# Fitting a helical minibinder to an AraC effector-binding domain

Our starting design is a 79-residue minibinder that lays its third helix across the target, an AraC effector-binding domain-containing protein from Lewinellaceae. Every structure and outcome here comes from a model's prediction, with nothing measured at the bench.

Target: MTEVTLQDLAPINLVGLSQRTTLAAMDTPRLWQAFGPRIKEVAARADTFRYAIREYPAGPSSFRLEPDTEYREWAAVALANADDSLPEGLESVKIPGGIYAYCIHRGLASEFGRTLDYLFRSWLPASGYAVDNTRPHFERMGPDYRLDDPEATEEVFVPVVAATPQQPLT

Starting design: PNRIVRYFAELFSLYSDDPDALRSLFPMMMAFAENPDPPSPDSFPFDFDDDDDPDDIILRLRSLLQFILIYLAQKEQRR

The predicted pose of the binder on its target:
Amino acid sequence: MTEVTLQDLAPINLVGLSQRTTLAAMDTPRLWQAFGPRIKEVAARADTFRYAIREYPAGPSSFRLEPDTEYREWAAVALANADDSLPEGLESVKIPGGIYAYCIHRGLASEFGRTLDYLFRSWLPASGYAVDNTRPHFERMGPDYRLDDPEATEEVFVPVVAATPQQPLT
Amino acid sequence: PNRIVRYFAELFSLYSDDPDALRSLFPMMMAFAENPDPPSPDSFPFDFDDDDDPDDIILRLRSLLQFILIYLAQKEQRR
């Protein structure tokens, strides 16, 4: 059973590669193929995780389910020292501190949809929290993670804020 | 209201534990995203590229599912 908890995170400083993409053009595998070999160029990492980060549009008029809706995704690792110079062509990104809904997916990458379905369609509506798209969504994976490993884990972080009550019309 | 958004979310919920079904859904999901008023599922490309790595297909479907679910979550909050 997937257990969801609330985590109050300190900010995380990261370095990686990003791409501004659209719903129709997304190519997550190509991003990781580009960044993966460059992880060794980062001299002082804060941990051994790899971070998959997504920055969705925050406003209701910009976050649309259409082929040309833009968003940014990152493949990144955490920096031990935010002031370190970056390897050529890599960019910095920060995951802001604050409250995140947190769970661990255990199993195959193809089974991840069940974890997401529970989190977004069962847990979140009953939680008293709302998604906060002003902050990035992310997952992190250990150094031994493999998509086809039934024992693999990945940590799922969803930025949340206390839900705003719906205003009554009468 | 957003019948396409609900349709994608329901399809992913129904097939989220079946890799072959998810692979079949990807071309249809992309066609819906590119044409918000598609005629029927039979009009979509139903095959992935023959040389696509299955792991790459899984990653693309996960990214699409995340986008759809987060979009739906935002819409529910702003109603």

Midway along that helix, binder Gln66 hydrogen-bonds to target Glu139, while Phe67 and Ile70 lie against target Tyr56 and Phe63. Binder Arg60 and Arg62 form salt bridges with target Asp27 and Glu154. Each new design adds mutations to the best so far, the incumbent, and is judged against it.

## Along helix 3

Does mutating Tyr71 to Arg and Gln74 to Arg weaken the interaction?

Result: Yes, the predicted interaction is far weaker. Originally both residues touch target Phe63, with Tyr71 also meeting target Arg64 and Leu65, and Gln74 hydrogen-bonding to target Asn133. The mutant cannot be placed reliably. Added positive charge near target Arg64 may be responsible.

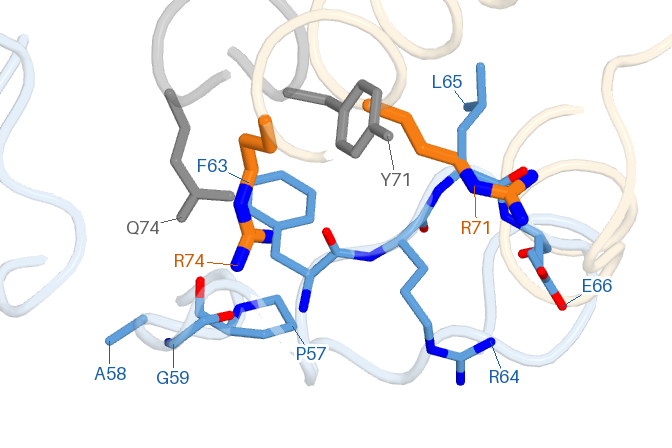
Tyr71 to Arg and Gln74 to Arg, overlaid on the earlier pose near target Phe63, Arg64 and Leu65, with old side chains gray, new ones orange and target residues blue. Only one of the repeated predictions is pictured each time, with dashes for its possible hydrogen bonds; the text goes by what most predictions agree on, which may be fewer bonds.

Consider Gln66 to Trp with Gln77 to Leu. Do they raise, lower or preserve binding?

Result: They lower predicted binding. Tryptophan keeps the bond to target Glu139 and reaches further, to target Arg54, Phe120 and Val156. Leu77, however, loses glutamine's hydrogen bond to the target's Val131 backbone. That loss or crowding at 66 could outweigh the extra packing.

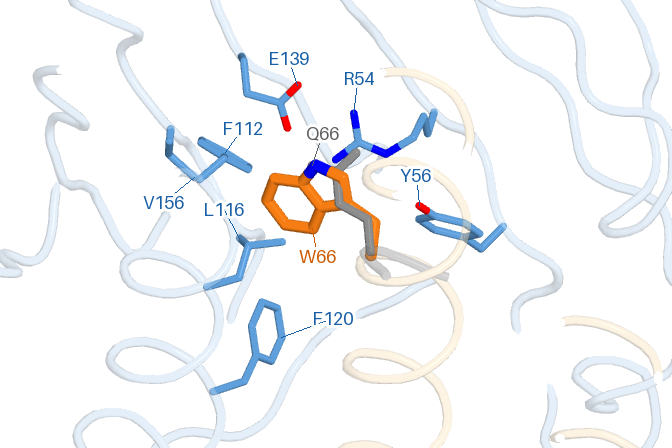
Gln66 to Trp among target Arg54, Phe112, Phe120 and Glu139.

Is the effect of Ser16 to Leu and Gln66 to Asp on affinity positive, negative or null?

Result: Strongly negative in the prediction, with no dependable pose. Ser16 has no stable contact to lose, so suspicion falls on Asp66, which would put a negative charge beside target Glu139.

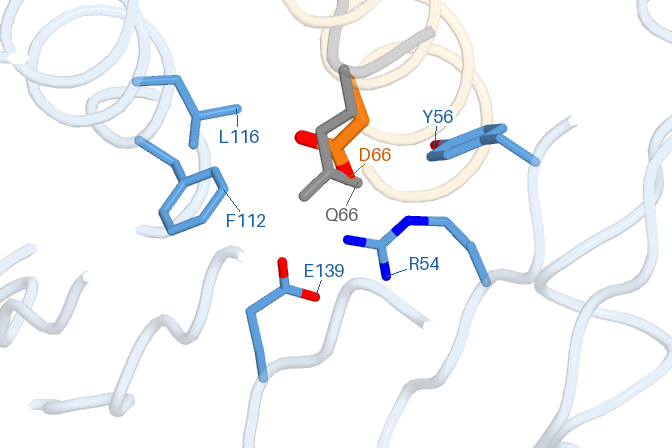
Gln66 to Asp near target Arg54 and Glu139.

## Helix 3 and its neighbouring helices

How should we expect Ala9 to Arg, Pro27 to Asp and Asp55 to Trp to compare with the incumbent?

Result: Binding is predicted to improve, and this design becomes the incumbent. Arg9 gives helix 1 a foothold on target Leu23 and Ala24. Trp55 keeps the contact with target Leu147 and adds Asp148, while binder Asp27 makes no lasting contact. The pose shifts, bringing binder Phe12 and Ser16 onto target Pro67 and Phe26 onto target Asp117, at the cost of some helix 3 contacts. The broader footprint may explain the gain.

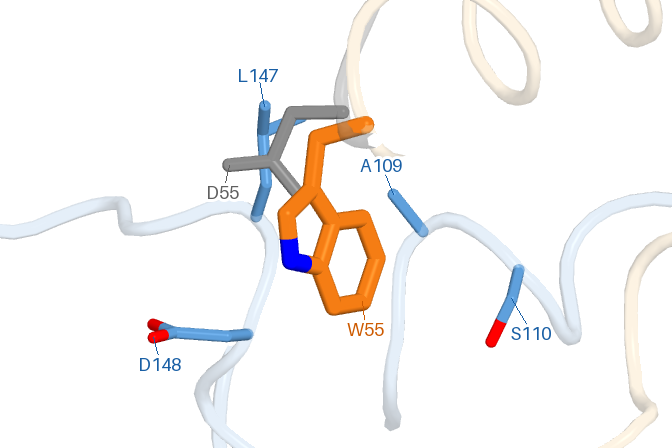
Asp55 to Trp beside target Leu147 and Asp148.

What do Arg60 to Phe and Gln66 to Ser do to affinity?

Result: They sharply lower predicted affinity. Phe60 still touches target Met26 but cannot form the salt bridge with target Asp27. Serine, apparently too short to reach target Glu139, only grazes target Tyr56 and Leu116. Two polar anchors vanish together.

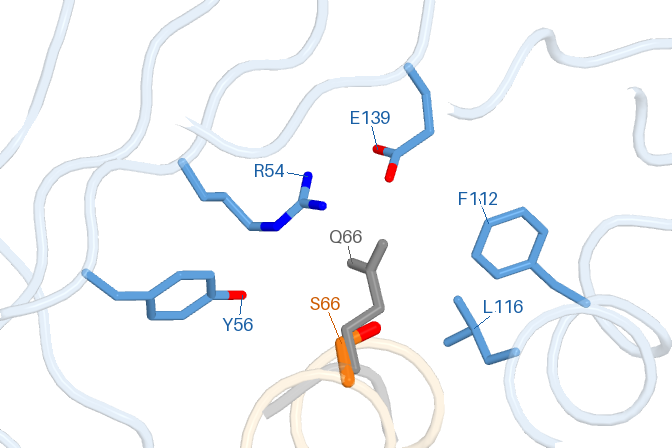
Gln66 to Ser near target Tyr56, Leu116 and Glu139.

Do Ala73 to Leu and Arg78 to Asp weaken the interaction?

Result: Yes, the modelled interaction weakens. Leu73 settles against target Val131, which alanine only brushes, and Asp78 turns a like-charge encounter with target Arg64 into a salt bridge. But arginine's hydrogen bonds to the target's Ser61 and Phe63 backbone disappear, as does binder Gln77's bond to target Val131. These may be worth more than the new ion pair.

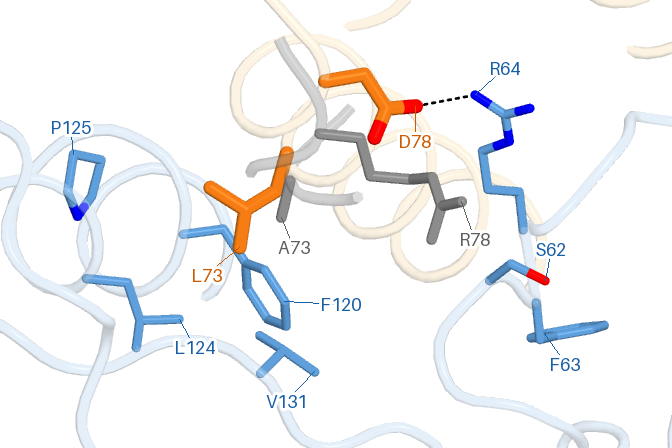
Ala73 to Leu and Arg78 to Asp, with target Arg64 and Val131.

Consider Glu34 to Gln, Phe67 to Val and Ile70 to Tyr. Does binding rise, fall or hold?

Result: Predicted binding falls steeply. Gln34 trades a salt bridge with target Arg114 for a hydrogen bond. Val67 still meets target Leu23 and Tyr56, but with a much smaller side chain. Tyr70 leaves target Phe120 and reaches Phe63 and Val131. Plausibly the hydrophobic centre fits less well.

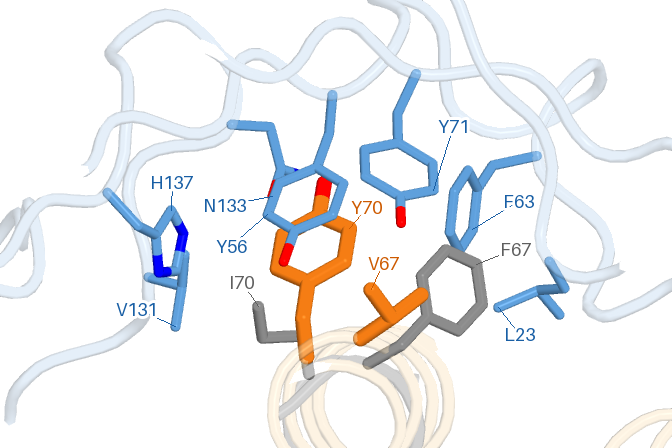
Phe67 to Val and Ile70 to Tyr among target Leu23, Tyr56, Phe63 and His137.

## Around the target's Arg121 helix and central pocket

Is the effect of Arg23 to His and Leu69 to Met positive, negative or null?

Result: Strongly positive in the prediction, giving a new incumbent. Binder Arg23 sits against the like-charged target Arg121, whereas histidine, mostly neutral, hydrogen-bonds to it. Met69 keeps contact with target Phe120 and Arg121 but leaves Leu116, which binder Phe26 now touches. Relief of repulsion is a likely contributor, though the mutations are not tested separately.

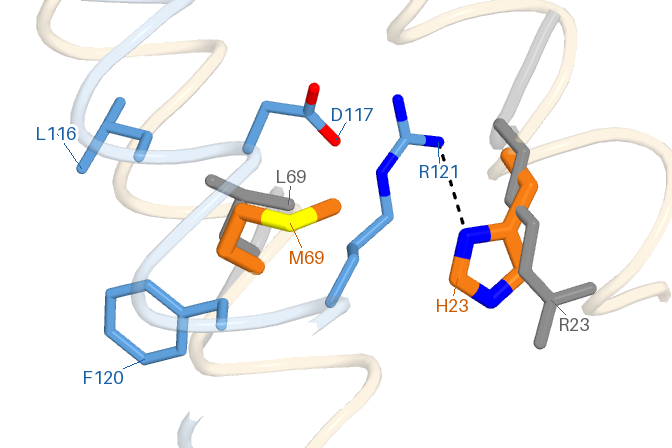
Arg23 to His and Leu69 to Met near target Leu116, Phe120 and Arg121.

What binding outcome should we expect from Asp56 to Leu, Leu59 to Val and Gln66 to Phe?

Result: Likely impaired relative to the incumbent. Leu56 and Val59 both gain contact with target Pro29, and Phe66 adds target Phe112 and Phe120. Yet phenylalanine cannot make glutamine's hydrogen bonds to target Arg54 and Glu139, perhaps leaving those charged groups covered without a partner.

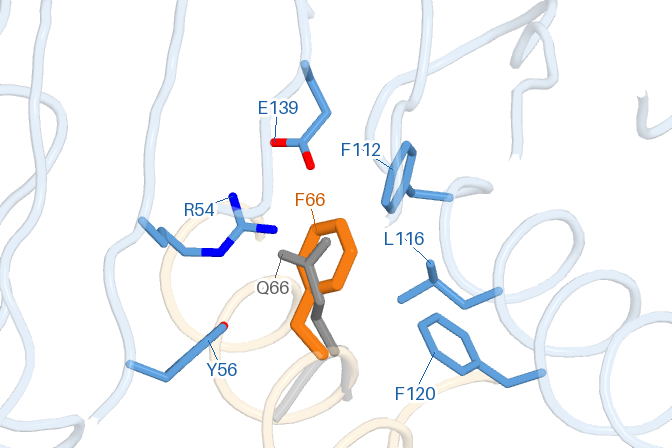
Gln66 to Phe among target Arg54, Phe112, Phe120 and Glu139.

What happens to affinity with Phe12 to Tyr, Phe26 to Leu and Leu64 to Ala?

Result: Predicted affinity drops greatly. Tyr12 moves from target Leu23 and Pro67 to Leu65. Leu26 keeps target Arg121 but loses Leu116 and Asp117, and Ala64 exchanges target Leu23 for Met26. Packing seems to suffer on all three binder helices.

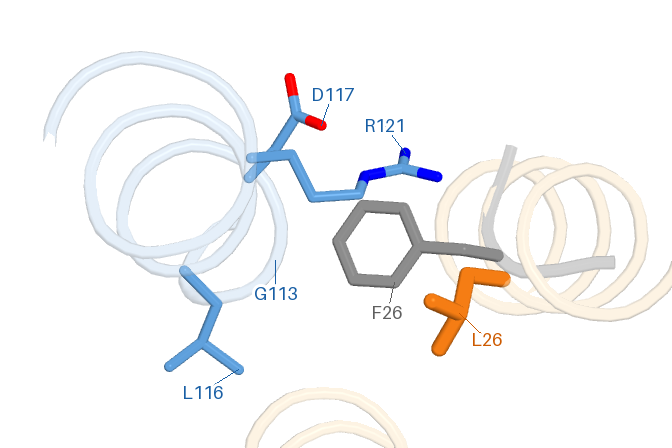
Phe26 to Leu beside target Leu116, Asp117 and Arg121.

## The target's loops and the interface rim

Do Met69 to Leu, Ile70 to Ala and Gln74 to Leu weaken the interaction?

Result: Yes, by a wide predicted margin. Leu69 regains target Leu116 as binder Phe26 loses it. Ala70 no longer reaches target Leu65, Phe120 or His137, probably leaving a gap. Leu74 finds target Pro60 and Phe63 but forfeits glutamine's hydrogen bond to the target's Leu65 backbone.

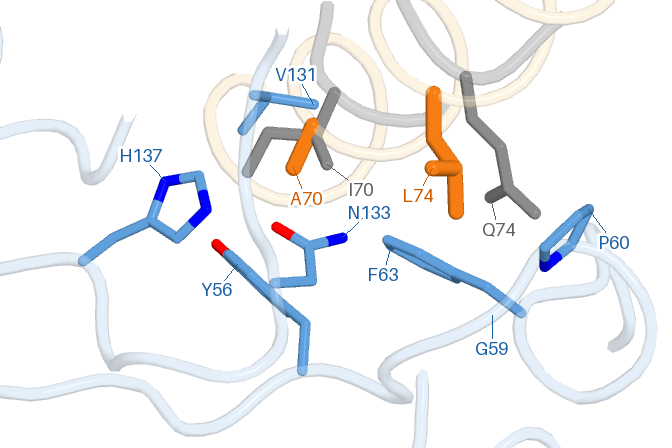
Ile70 to Ala and Gln74 to Leu near target Tyr56, Pro60, Phe63 and His137.

Consider Trp55 to Asp, Asp56 to Glu and Gln74 to Glu. Do they raise, lower or preserve binding?

Result: They raise predicted binding, and this design takes over as incumbent. Glu74 keeps the bond to the target's Leu65 backbone and now rests against target Arg64, whose charge may suit it. The longer Glu56 reaches target Pro29 more fully. Asp55 gives up target Asp148 but retains Leu147, suggesting that tryptophan is dispensable here.

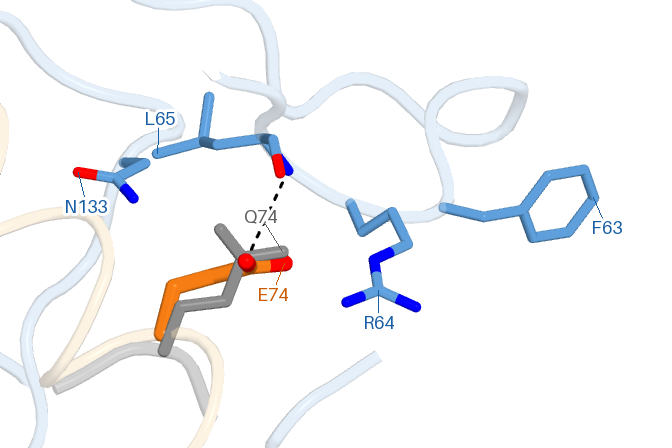
Gln74 to Glu beside target Arg64 and Leu65.

Is the effect of Pro19 to Leu and Phe67 to Ile positive, negative or null?

Result: Negative, according to the prediction. Neither residue at 19 holds a target contact. Ile67 keeps target Leu23 and Tyr56 and swaps Glu66 for Tyr71, while binder Phe12 and Ser16 slip off target Pro67. The aromatic ring may help position helix 1, although removing the proline could also matter.

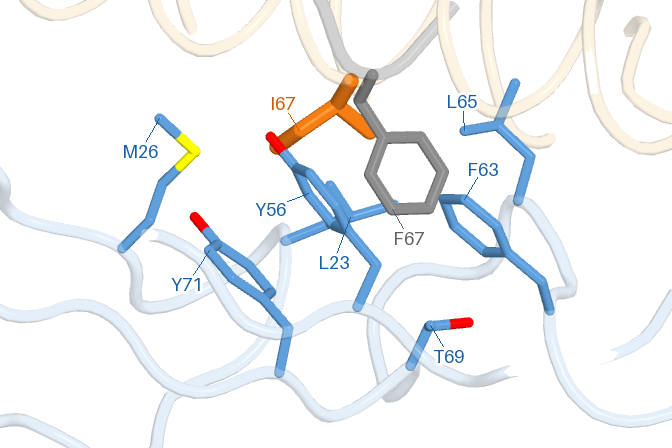
Phe67 to Ile among target Leu23, Tyr56 and Tyr71.

How should Glu34 to Tyr, Arg60 to Asn and Gln77 to Leu fare against the incumbent?

Result: Binding is expected to suffer. Tyr34 still lies against target Glu111 and Arg114, but without the salt bridge. Asn60 loses both the bridge to target Asp27 and a hydrogen bond to the target's Met26 backbone. Leu77 drifts away from target Ala130 and Val131. Each mutation removes a polar link.

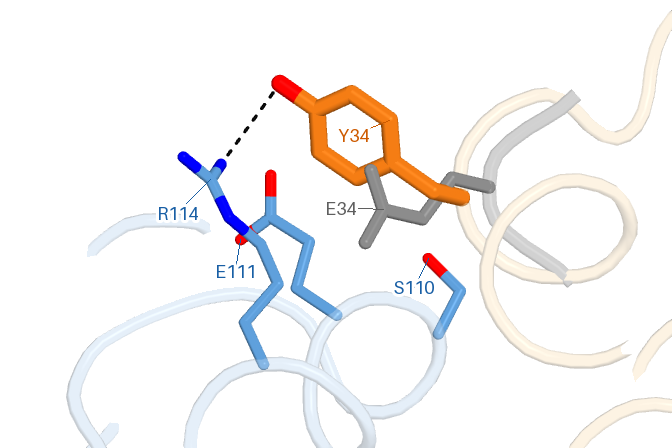
Glu34 to Tyr beside target Glu111 and Arg114.

What do Phe12 to Lys and Phe67 to Leu do to affinity?

Result: They lower predicted affinity. Lys12 gains a salt bridge with target Glu66 and a hydrogen bond to the target's Leu65 backbone, but abandons target Leu23 and Pro67. Leu67 keeps target Tyr56 and gains Phe63, yet also leaves Leu23, as does binder Arg9. The new polar links apparently cannot repay the lost packing.

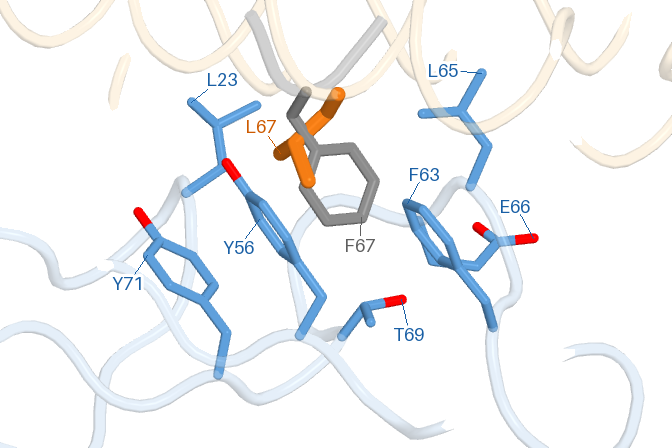
Phe67 to Leu near target Leu23, Tyr56 and Phe63.

## What this target wants

The best design overall carries Ala9 to Arg, Arg23 to His, Pro27 to Asp, Asp56 to Glu, Leu69 to Met and Gln74 to Glu. It has a confidently modelled interface and is predicted to bind far better than the start.

Best design: PNRIVRYFRELFSLYSDDPDALHSLFDMMMAFAENPDPPSPDSFPFDFDDDDDPDEIILRLRSLLQFIMIYLAEKEQRR

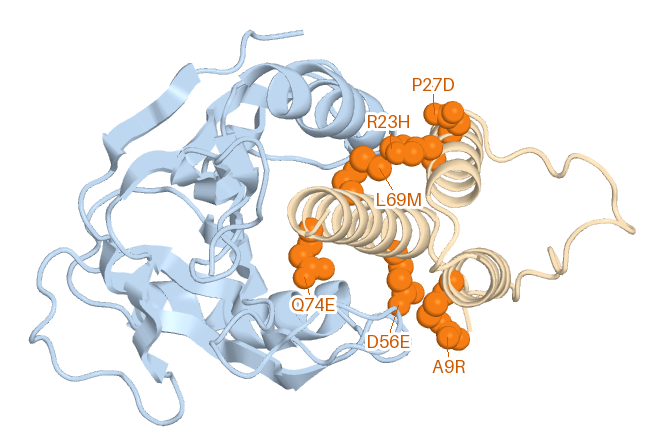
The final complex, with the target pale blue, the binder pale orange and side chains that differ from the start as orange spheres.

Because the mutations come in groups, preferences at single positions remain inferences. The predictions favor a hydrophobic centre of binder Phe67, Ile70 and Met69 against target Leu23, Tyr56 and Phe120, flanked by binder Phe12 and Phe26, with Arg9 extending the footprint. Within that centre they favor Gln66, neutral and long enough to hydrogen-bond to target Glu139. Every design replacing it fares worse.

At the rim they favor complementary charges: binder Asp27 with target Arg121, Glu34 with target Arg114, Arg60 with target Asp27, and Arg62 with target Glu154. They also favor binder His23 beside target Arg121, and Glu74 and Gln77 bonded to the target's backbone.

They disfavor arginine at binder positions 23, 71 and 74, aliphatic replacements for Phe67, and giving up established hydrogen bonds for extra hydrophobic contact.